# Editing a minibinder against the phosphocarrier protein HPr

The binder covered a patch of the phosphocarrier protein HPr made of two helical segments and a short loop. Alanine, valine, isoleucine and methionine side chains gave the patch a nonpolar centre, bordered by polar side chains and exposed backbone.

Target sequence: MYEKTVVVKNKTGLHARPAAMFVQTANKFKSEIFIEKEGKKVNAKSIMGVMSLAVSQGTTITISAQGEDEKDAVEALVELVESKFGEE

Starting binder, 93 residues: HNLSEESRKYLDQLKELAKYFQEHPEEIPFEILEQLAREIAQLIAKEVGRPVKLSVWANGNWATVYVDKDGNYELETGEDENLEEAGYKLEIQ

In silico complex, binder last:
């Protein structure tokens, strides 16, 4: 298992488009991937699951993965969050 | 049928994502809208205890998900250039 914590800084958080991009990126990996906010942990490959967290700007999240590509998965998702999903 | 506030919120997000796809079809695949529609339909079918049909469309692409009361689903997809504005339609059987 591999995990990292990151702060969401894009203006819209994990709303519609950022959530879709997050799930699309997660789907590229074979590992099981989870995203967690304040004790609520959901499957990062579920678009409705990710949206259910209601992650807003300034929220700290934990991204975790378990599988053969677990490190690559977490690093890719952290980079996506840190790039603010291509938003300003 | 009276849908929960949670279900209505997810339908609003489906419409918003469909509108985004309409404007930027190259940034996300239509399949993500199919997945969201399926998950919403499954939630609503469980909530109301009845079969659900949920359609979503954008940029000439459409998908319809049929969900039974147990959560099993069937998916149909296609193209229709006459679907000019992104949207969705929910039918509870």
């Amino acid at each position: 298992m591999y995990e990292k914590t990151v702060v969401v800084k894009n203006k819209t958080g994990l709303h519609a488009r950022p959530a879709a991009m997050f799930v699309q990126t997660a789907n590229k990996f074979k590992s099981e991937i989870f995203i967690e906010k304040e004790g609520k942990k959901v499957n990062a490959k579920s678009i409705m699951g990710v949206m259910s967290l209601a992650v807003s700007q300034g929220t700290t999240i934990t991204i975790s993965a378990q599988g053969e590509d677990e490190k690559d998965a977490v690093e890719a998702l952290v980079e996506l969050v840190e790039s603010k999903f291509g938003e300003e | 049928h009276n849908l929960s506030e949670e279900s209505r919120k997810y339908l609003d997000q489906l419409k918003e994502l469909a509108k985004y796809f309409q404007e930027h079809p190259e940034e996300i695949p239509f399949e993500i809208l199919e997945q969201l529609a399926r998950e919403i339909a499954q939630l609503i079918a469980k909530e109301v205890g009845r079969p659900v049909k949920l359609s979503v469309w954008a940029n000439g692409n459409w998908a319809t998900v049929y969900v039974d009361k147990d959560g099993n689903y069937e998916l149909e997809t296609g193209e229709d250039e006459n679907l000019e504005e992104a949207g969705y339609k929910l039918e509870i059987q």

All structures and outcomes described here were computed, and none was tested experimentally.

The starting binder met HPr with its first two helices and the loop between them. Each candidate was made from the best design so far, called the parent, and compared with it. Edits were carried forward only when a candidate became the new parent.

## The two helices and their connecting loop

Tyr20Gln + Glu39Arg was a large loss for predicted binding. In helix 1, Gln20 still lay against target Arg17, as the tyrosine had. In helix 2, Glu39 had hydrogen-bonded to target Ser46 and the backbone of Met48, whereas arginine only packed against Met48. A carboxylate can accept hydrogen bonds from hydroxyls and backbone amides, which arginine cannot. That may explain the loss, although the two edits were not separated.

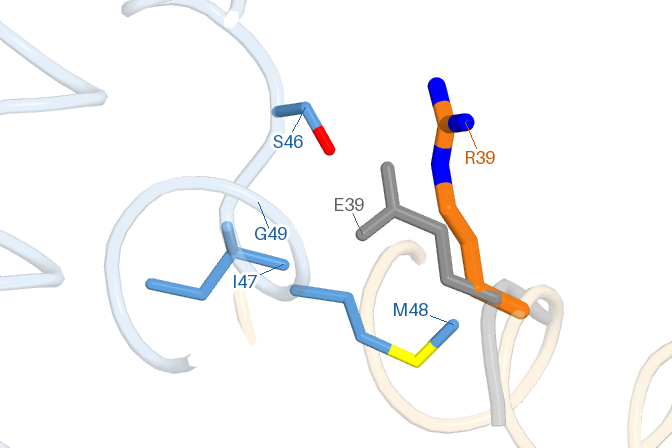
Glu39Arg near target Ser46, Ile47, Met48 and Gly49, with the old side chain in gray, the new one in orange and target residues in blue. The close-ups each come from a single predicted structure, whose polar contacts are dashed; the text follows the consensus of the predictions, so the two can differ.

Ile32Ala + Leu36Ile appeared strongly detrimental to modelled binding. In the parent, these helix 2 residues covered the nonpolar centre, Ile32 on target Ala20 and Val23, and Leu36 on target Ile47, Met48 and Met51. The candidate could not be placed reliably on HPr. Shortening one side chain and moving the branch of the other plausibly spoiled a close fit.

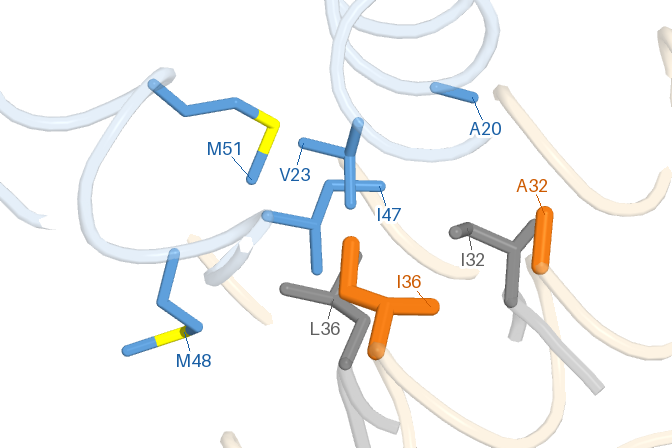
Ile32Ala + Leu36Ile with target Ala20, Val23, Ile47, Met48 and Met51.

Upon Leu17Tyr + Ile28His, the complex was predicted to form far less readily. Tyr17 in helix 1 kept the leucine's contacts with target Ala16 and Ala20. Loop residue 28 moved from target Ala20 to Arg17, and binder Ile32 lost touch with target Val23. Bulkier, more polar rings may sit poorly over the two alanines, but neither edit could be blamed alone.

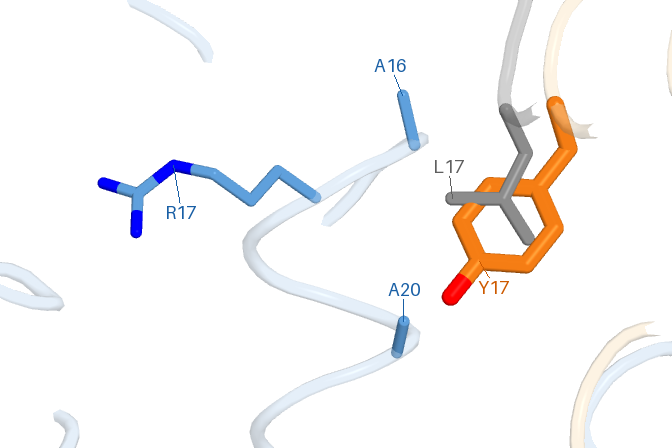
Leu17Tyr with target Ala16, Arg17 and Ala20.

Given Gln35Tyr, the candidate was expected to fall far short of the parent in binding HPr. From helix 2, Gln35 had hydrogen-bonded to the backbone of target Lys45 and rested on Ile47. With tyrosine, no dependable bound arrangement emerged. A rigid ring probably could not reproduce the reach and bonding geometry of the flexible amide.

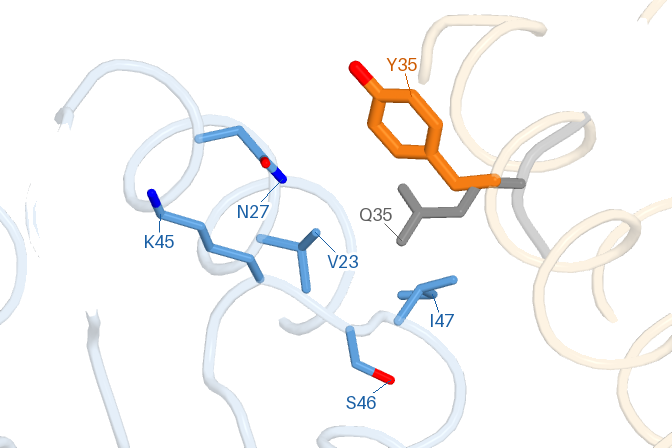
Gln35Tyr with target Val23, Asn27, Lys45, Ser46 and Ile47.

With Ile28Tyr, the binder was predicted to hold HPr less firmly. The tyrosine retained the loop's contact with target Ala20 and added one with Met21. Touching more of the target thus brought no benefit, and the contacts did not explain the decline.

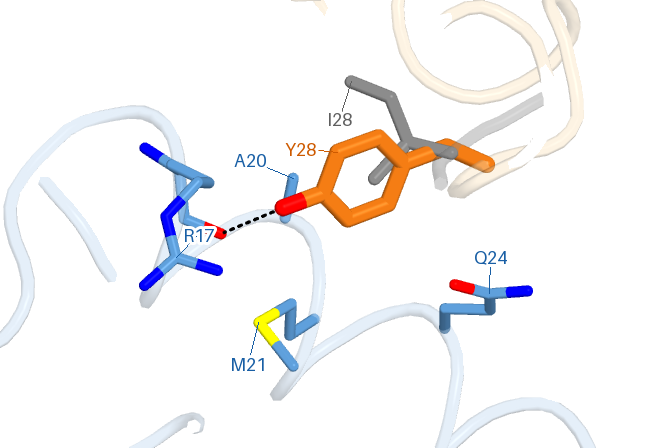
Ile28Tyr with target Arg17, Ala20, Met21 and Gln24.

## Around target Ser46 and Met48

Tyr20Glu + Glu39His was a large loss for computed binding. Glu20 lay against target Arg17 but formed no salt bridge, despite the complementary charge. His39 touched target Met48 without either of the glutamate's hydrogen bonds, and binder Leu43 came away from that methionine. Removal of the carboxylate was again a likely cause, still confounded by an edit at binder position 20.

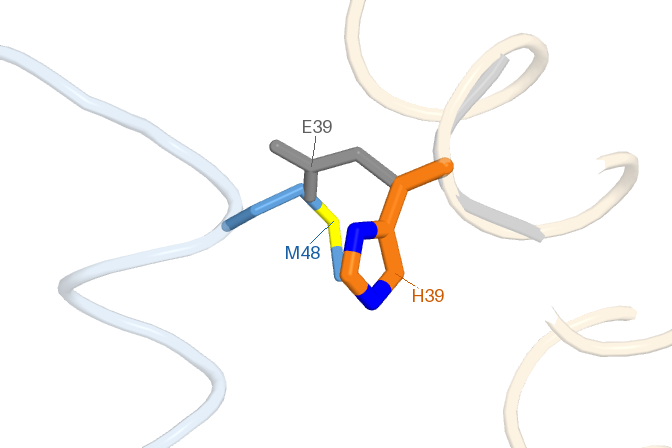
Glu39His beside target Met48, with the old binder laid onto the new pose.

Glu39Arg + Leu43Tyr appeared highly detrimental to predicted binding. Both new helix 2 side chains contacted target Met48, but the hydrogen bonds to its backbone and to Ser46 were gone. Binder Tyr20 was intact this time. Three poor candidates now shared the replacement of Glu39, which pointed to that residue without isolating it.

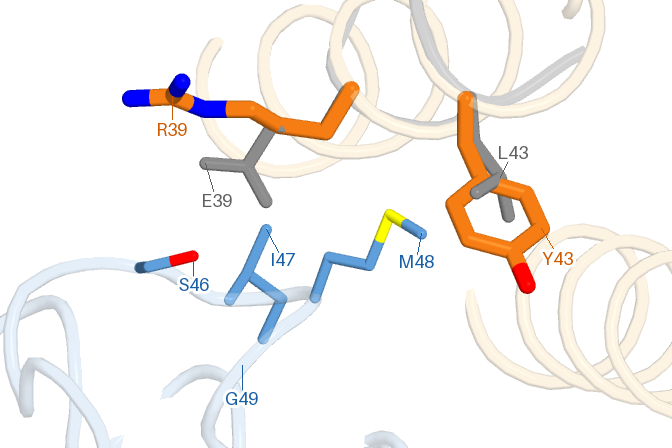
Glu39Arg + Leu43Tyr with target Ser46, Ile47, Met48 and Gly49.

## The nonpolar centre and its edge

Upon Ile28Leu, the modelled complex formed about as readily, and the parent was retained. Leucine touched target Ala20 and Met21, just as tyrosine had at this loop position. The same partners with a different outcome suggested that this edge tolerated an aliphatic side chain better than a large aromatic one.

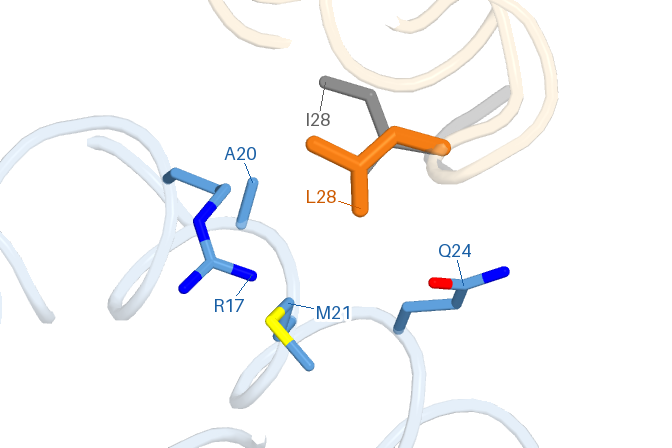
Ile28Leu with target Arg17, Ala20, Met21 and Gln24.

Given Tyr10Lys + Leu36Ile, the candidate was expected to bind much more weakly than the parent. Tyr10 in helix 1 and Leu36 in helix 2 had both pressed against target Met48, and the edited binder found no well-defined position on HPr. A charge beside the methionine could have been costly, as could the altered branching at position 36, now present in two such candidates.

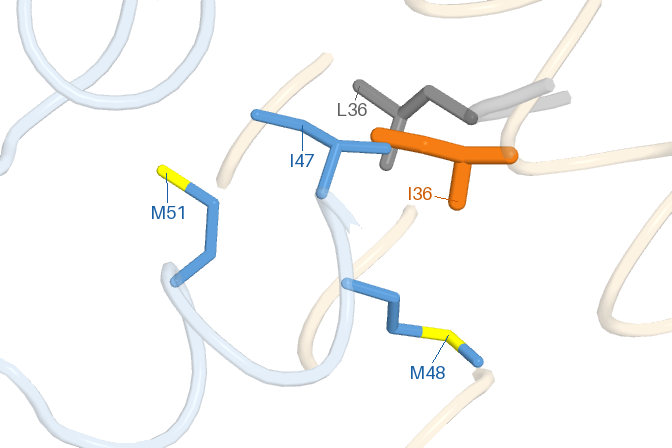
Leu36Ile with target Ile47, Met48 and Met51.

With Glu16Asp + Leu36Val, the binder held HPr far less firmly in the prediction. Binder residue 16, in helix 1, only grazed the target before and after. Val36 reached target Ile47 but no longer Met48 or Met51, and binder Leu17, Ile28 and Ile32 all lost target Ala20. The shorter, beta-branched valine seemed the likelier cause of this wider disruption, though it was not tried alone.

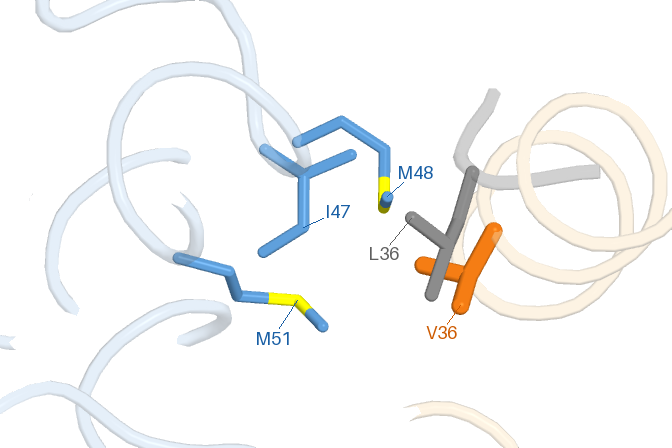
Leu36Val with target Ile47, Met48 and Met51.

Ile32Trp was a large loss for predicted binding. Isoleucine had fitted against target Ala20 and Val23, while the tryptophan candidate yielded no trustworthy complex. The indole was probably too large for the space between the helices, so being hydrophobic was not enough.

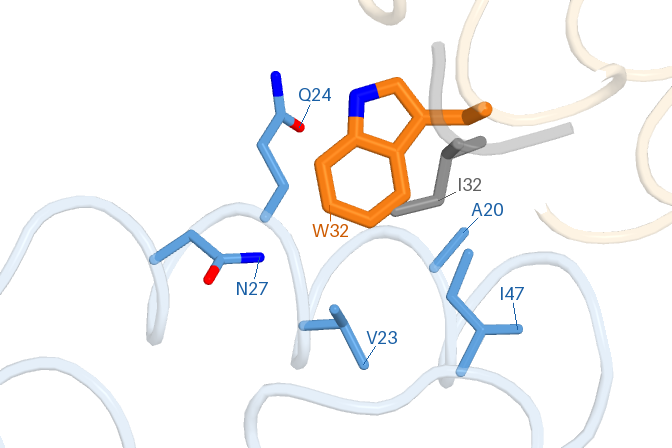
Ile32Trp with target Ala20, Val23, Gln24, Asn27 and Ile47.

## Beside target Gln24 and Ala16

Pro29Ser appeared beneficial to modelled binding, and the candidate became the parent. Proline had simply rested against target Gln24, whereas Ser29 hydrogen-bonded to it through the binder's backbone. Replacing proline frees a backbone NH and loosens a loop, either of which could have allowed that bond. The gain came even though binder Ile28 lost its contact with target Ala20.

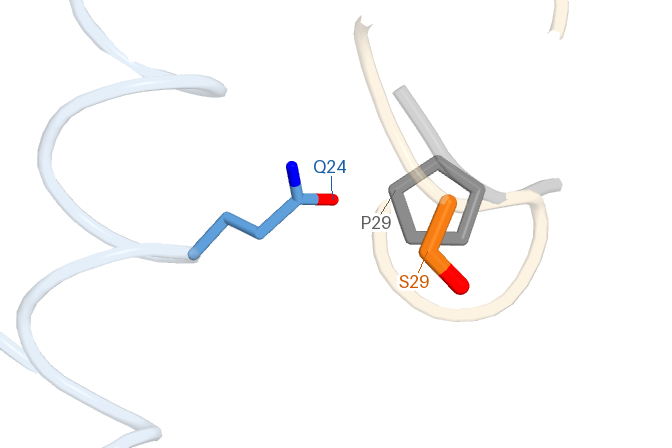
Pro29Ser with target Gln24.

Upon Gln13Val + Phe21Tyr, the complex was predicted to form far more readily, and both helix 1 edits joined Ser29 in the new parent. Gln13 had touched target Met51, and valine spanned Met51 and Ala16, putting a compact nonpolar group against two nonpolar partners. Binder residue 21 made no persistent target contact in either form. Valine therefore offered the more direct explanation, though a contribution from Tyr21 could not be excluded.

Contacts also shifted elsewhere. Binder Leu17 reached target Arg17, Ser29 added a hydrogen bond to target Gln24, and Gln35 gained one to target Asn27. Meanwhile, binder Leu36 left target Met51, and hydrogen bonds from Glu16 to target His15 and from Glu39 to target Ser46 disappeared.

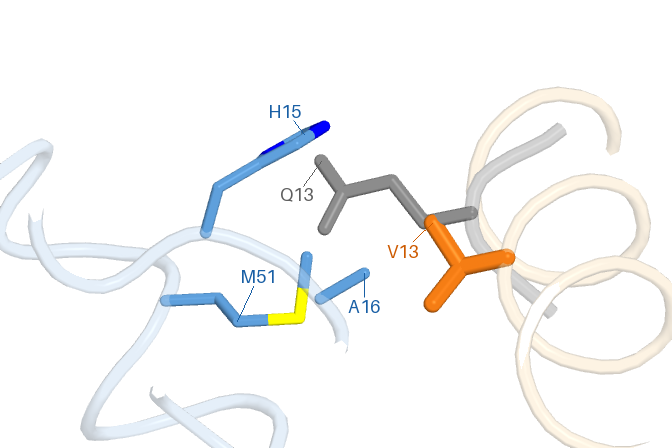
Gln13Val with target His15, Ala16 and Met51.

## Helix 2 along target Ile47

Given Leu36Arg, the candidate was expected to fall well short of the new parent in binding HPr. Leucine had packed against target Ile47, and with arginine the binder could not be positioned with any confidence. Burying a long, charged side chain in the nonpolar centre was the probable source of this large loss.

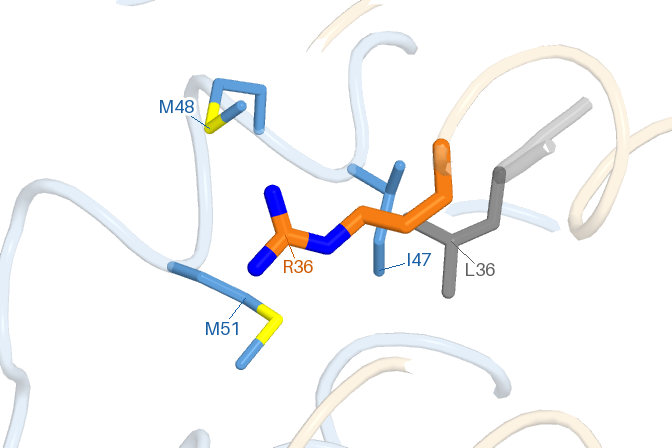
Leu36Arg with target Ile47, Met48 and Met51.

With Glu27Met + Gln35Asn, the binder was computed to hold HPr less firmly. Loop residue Glu27, salt-bridged to target Arg17 in the starting design, now bonded to target Gln24 through its backbone, and methionine preserved that bond. Asn35 only brushed target Asn27, giving up the glutamine's hydrogen bonds to Asn27 and the Lys45 backbone, along with its packing on Ile47. The amide was probably one methylene too short, although the lost charge at position 27 might also have mattered.

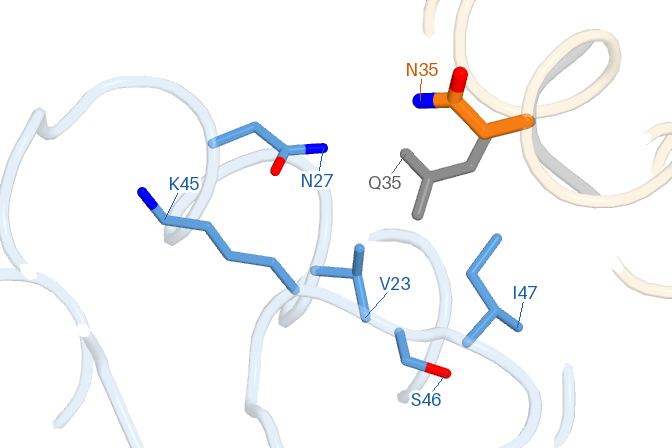
Gln35Asn with target Val23, Asn27, Lys45, Ser46 and Ile47.

Glu39Asp was a loss for predicted binding. In this parent, Glu39 lay along target Ser46, Ile47 and Met48 and hydrogen-bonded to the backbone of the latter two. Aspartate kept only the packing against Met48, and binder Gln35 lost its bond to target Asn27. Because this single edit preserved the charge, it suggested that the carboxylate also needed glutamate's length to reach the backbone.

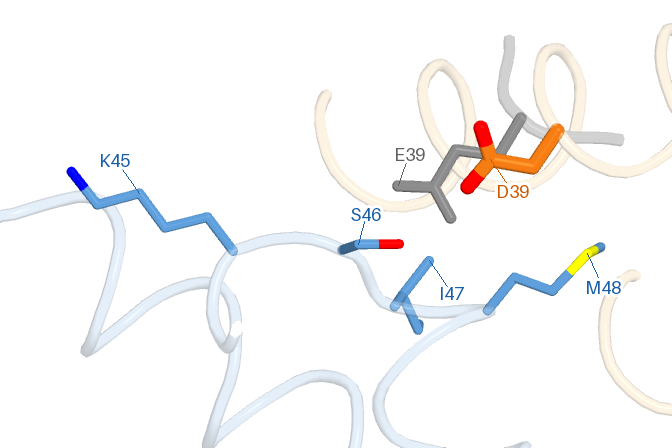
Glu39Asp with target Lys45, Ser46, Ile47 and Met48.

## Helix 1 over target Ala16

Val13Ala + Val65Leu appeared detrimental to computed binding. Ala13 still touched target Met51 but no longer Ala16, and binder Leu17 lost target Arg17. Residue 65, in the binder's second strand, had no lasting contact with HPr before or after. The result fitted the idea that valine's methyl groups filled useful space at position 13, though an indirect effect from the strand remained possible.

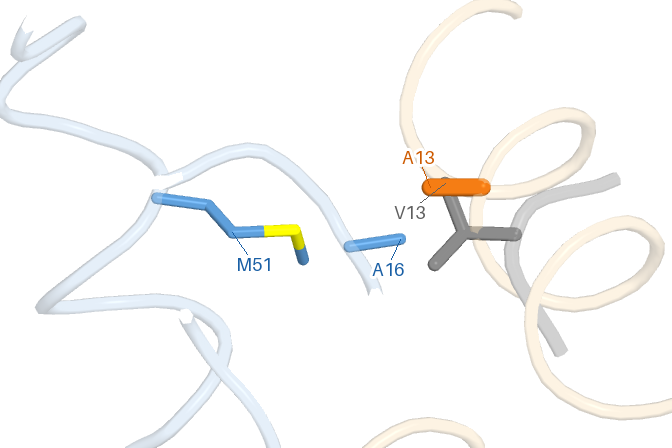
Val13Ala with target Ala16 and Met51.

Upon Leu17Tyr + Gln35Tyr, the modelled complex formed far less readily. Tyr17 gained a hydrogen bond to the backbone of target Ala16 and a contact with Ile47, but left Arg17. Tyr35 merely leaned on target Asn27, with neither of the glutamine's hydrogen bonds. Binder Val13 also lost target Ala16, and Ser29 lost a bond to target Gln24. The two rings apparently displaced more useful interactions than they added.

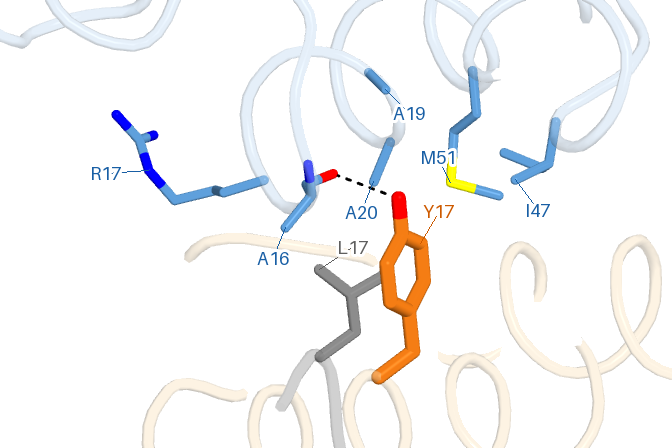
Leu17Tyr with target Ala16, Arg17, Ala19, Ala20, Ile47 and Met51.

## The whole interface

The best design overall carried Gln13Val + Phe21Tyr + Pro29Ser. It was predicted to bind far better than the starting binder, and its interface was modelled with confidence.

Final binder sequence: HNLSEESRKYLDVLKELAKYYQEHPEEISFEILEQLAREIAQLIAKEVGRPVKLSVWANGNWATVYVDKDGNYELETGEDENLEEAGYKLEIQ

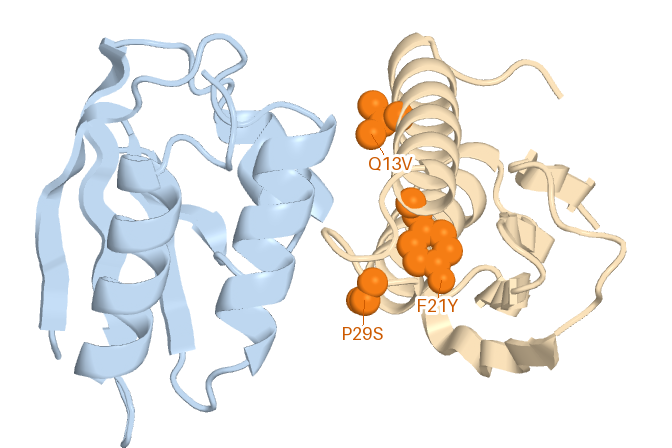
The final complex, with HPr in pale blue, the binder in pale orange and the side chains changed by Gln13Val + Phe21Tyr + Pro29Ser as orange spheres.

Over the centre of this HPr surface, the predictions favored closely fitting aliphatic side chains. Binder Val13 covered target Ala16 and Met51, Leu17 covered target Ala16, Arg17 and Ala20, Ile32 lay among target Ala20, Val23, Gln24 and Ile47, and Leu36 met target Ile47. Binder Tyr10 and Leu43 flanked target Met48, and Tyr20 lay on target Arg17, but these three were edited only in pairs, so their requirements were less certain.

At the rim, the predictions favored polar groups with enough reach: serine at binder position 29 for target Gln24, glutamine at 35 for target Asn27 and the Lys45 backbone, and glutamate at 39 for the backbone of target Ile47 and Met48. The hydrogen bond to target Ser46 seemed dispensable, since the best design lacked it and several poorer candidates regained it.

Single edits argued against large aromatic rings at binder positions 28, 32 and 35, arginine at 36 and a shorter acid at 39. With less certainty, paired edits argued against tyrosine at 17, smaller residues at 13, 32 and 35, beta-branching at 36, and arginine or histidine at 39.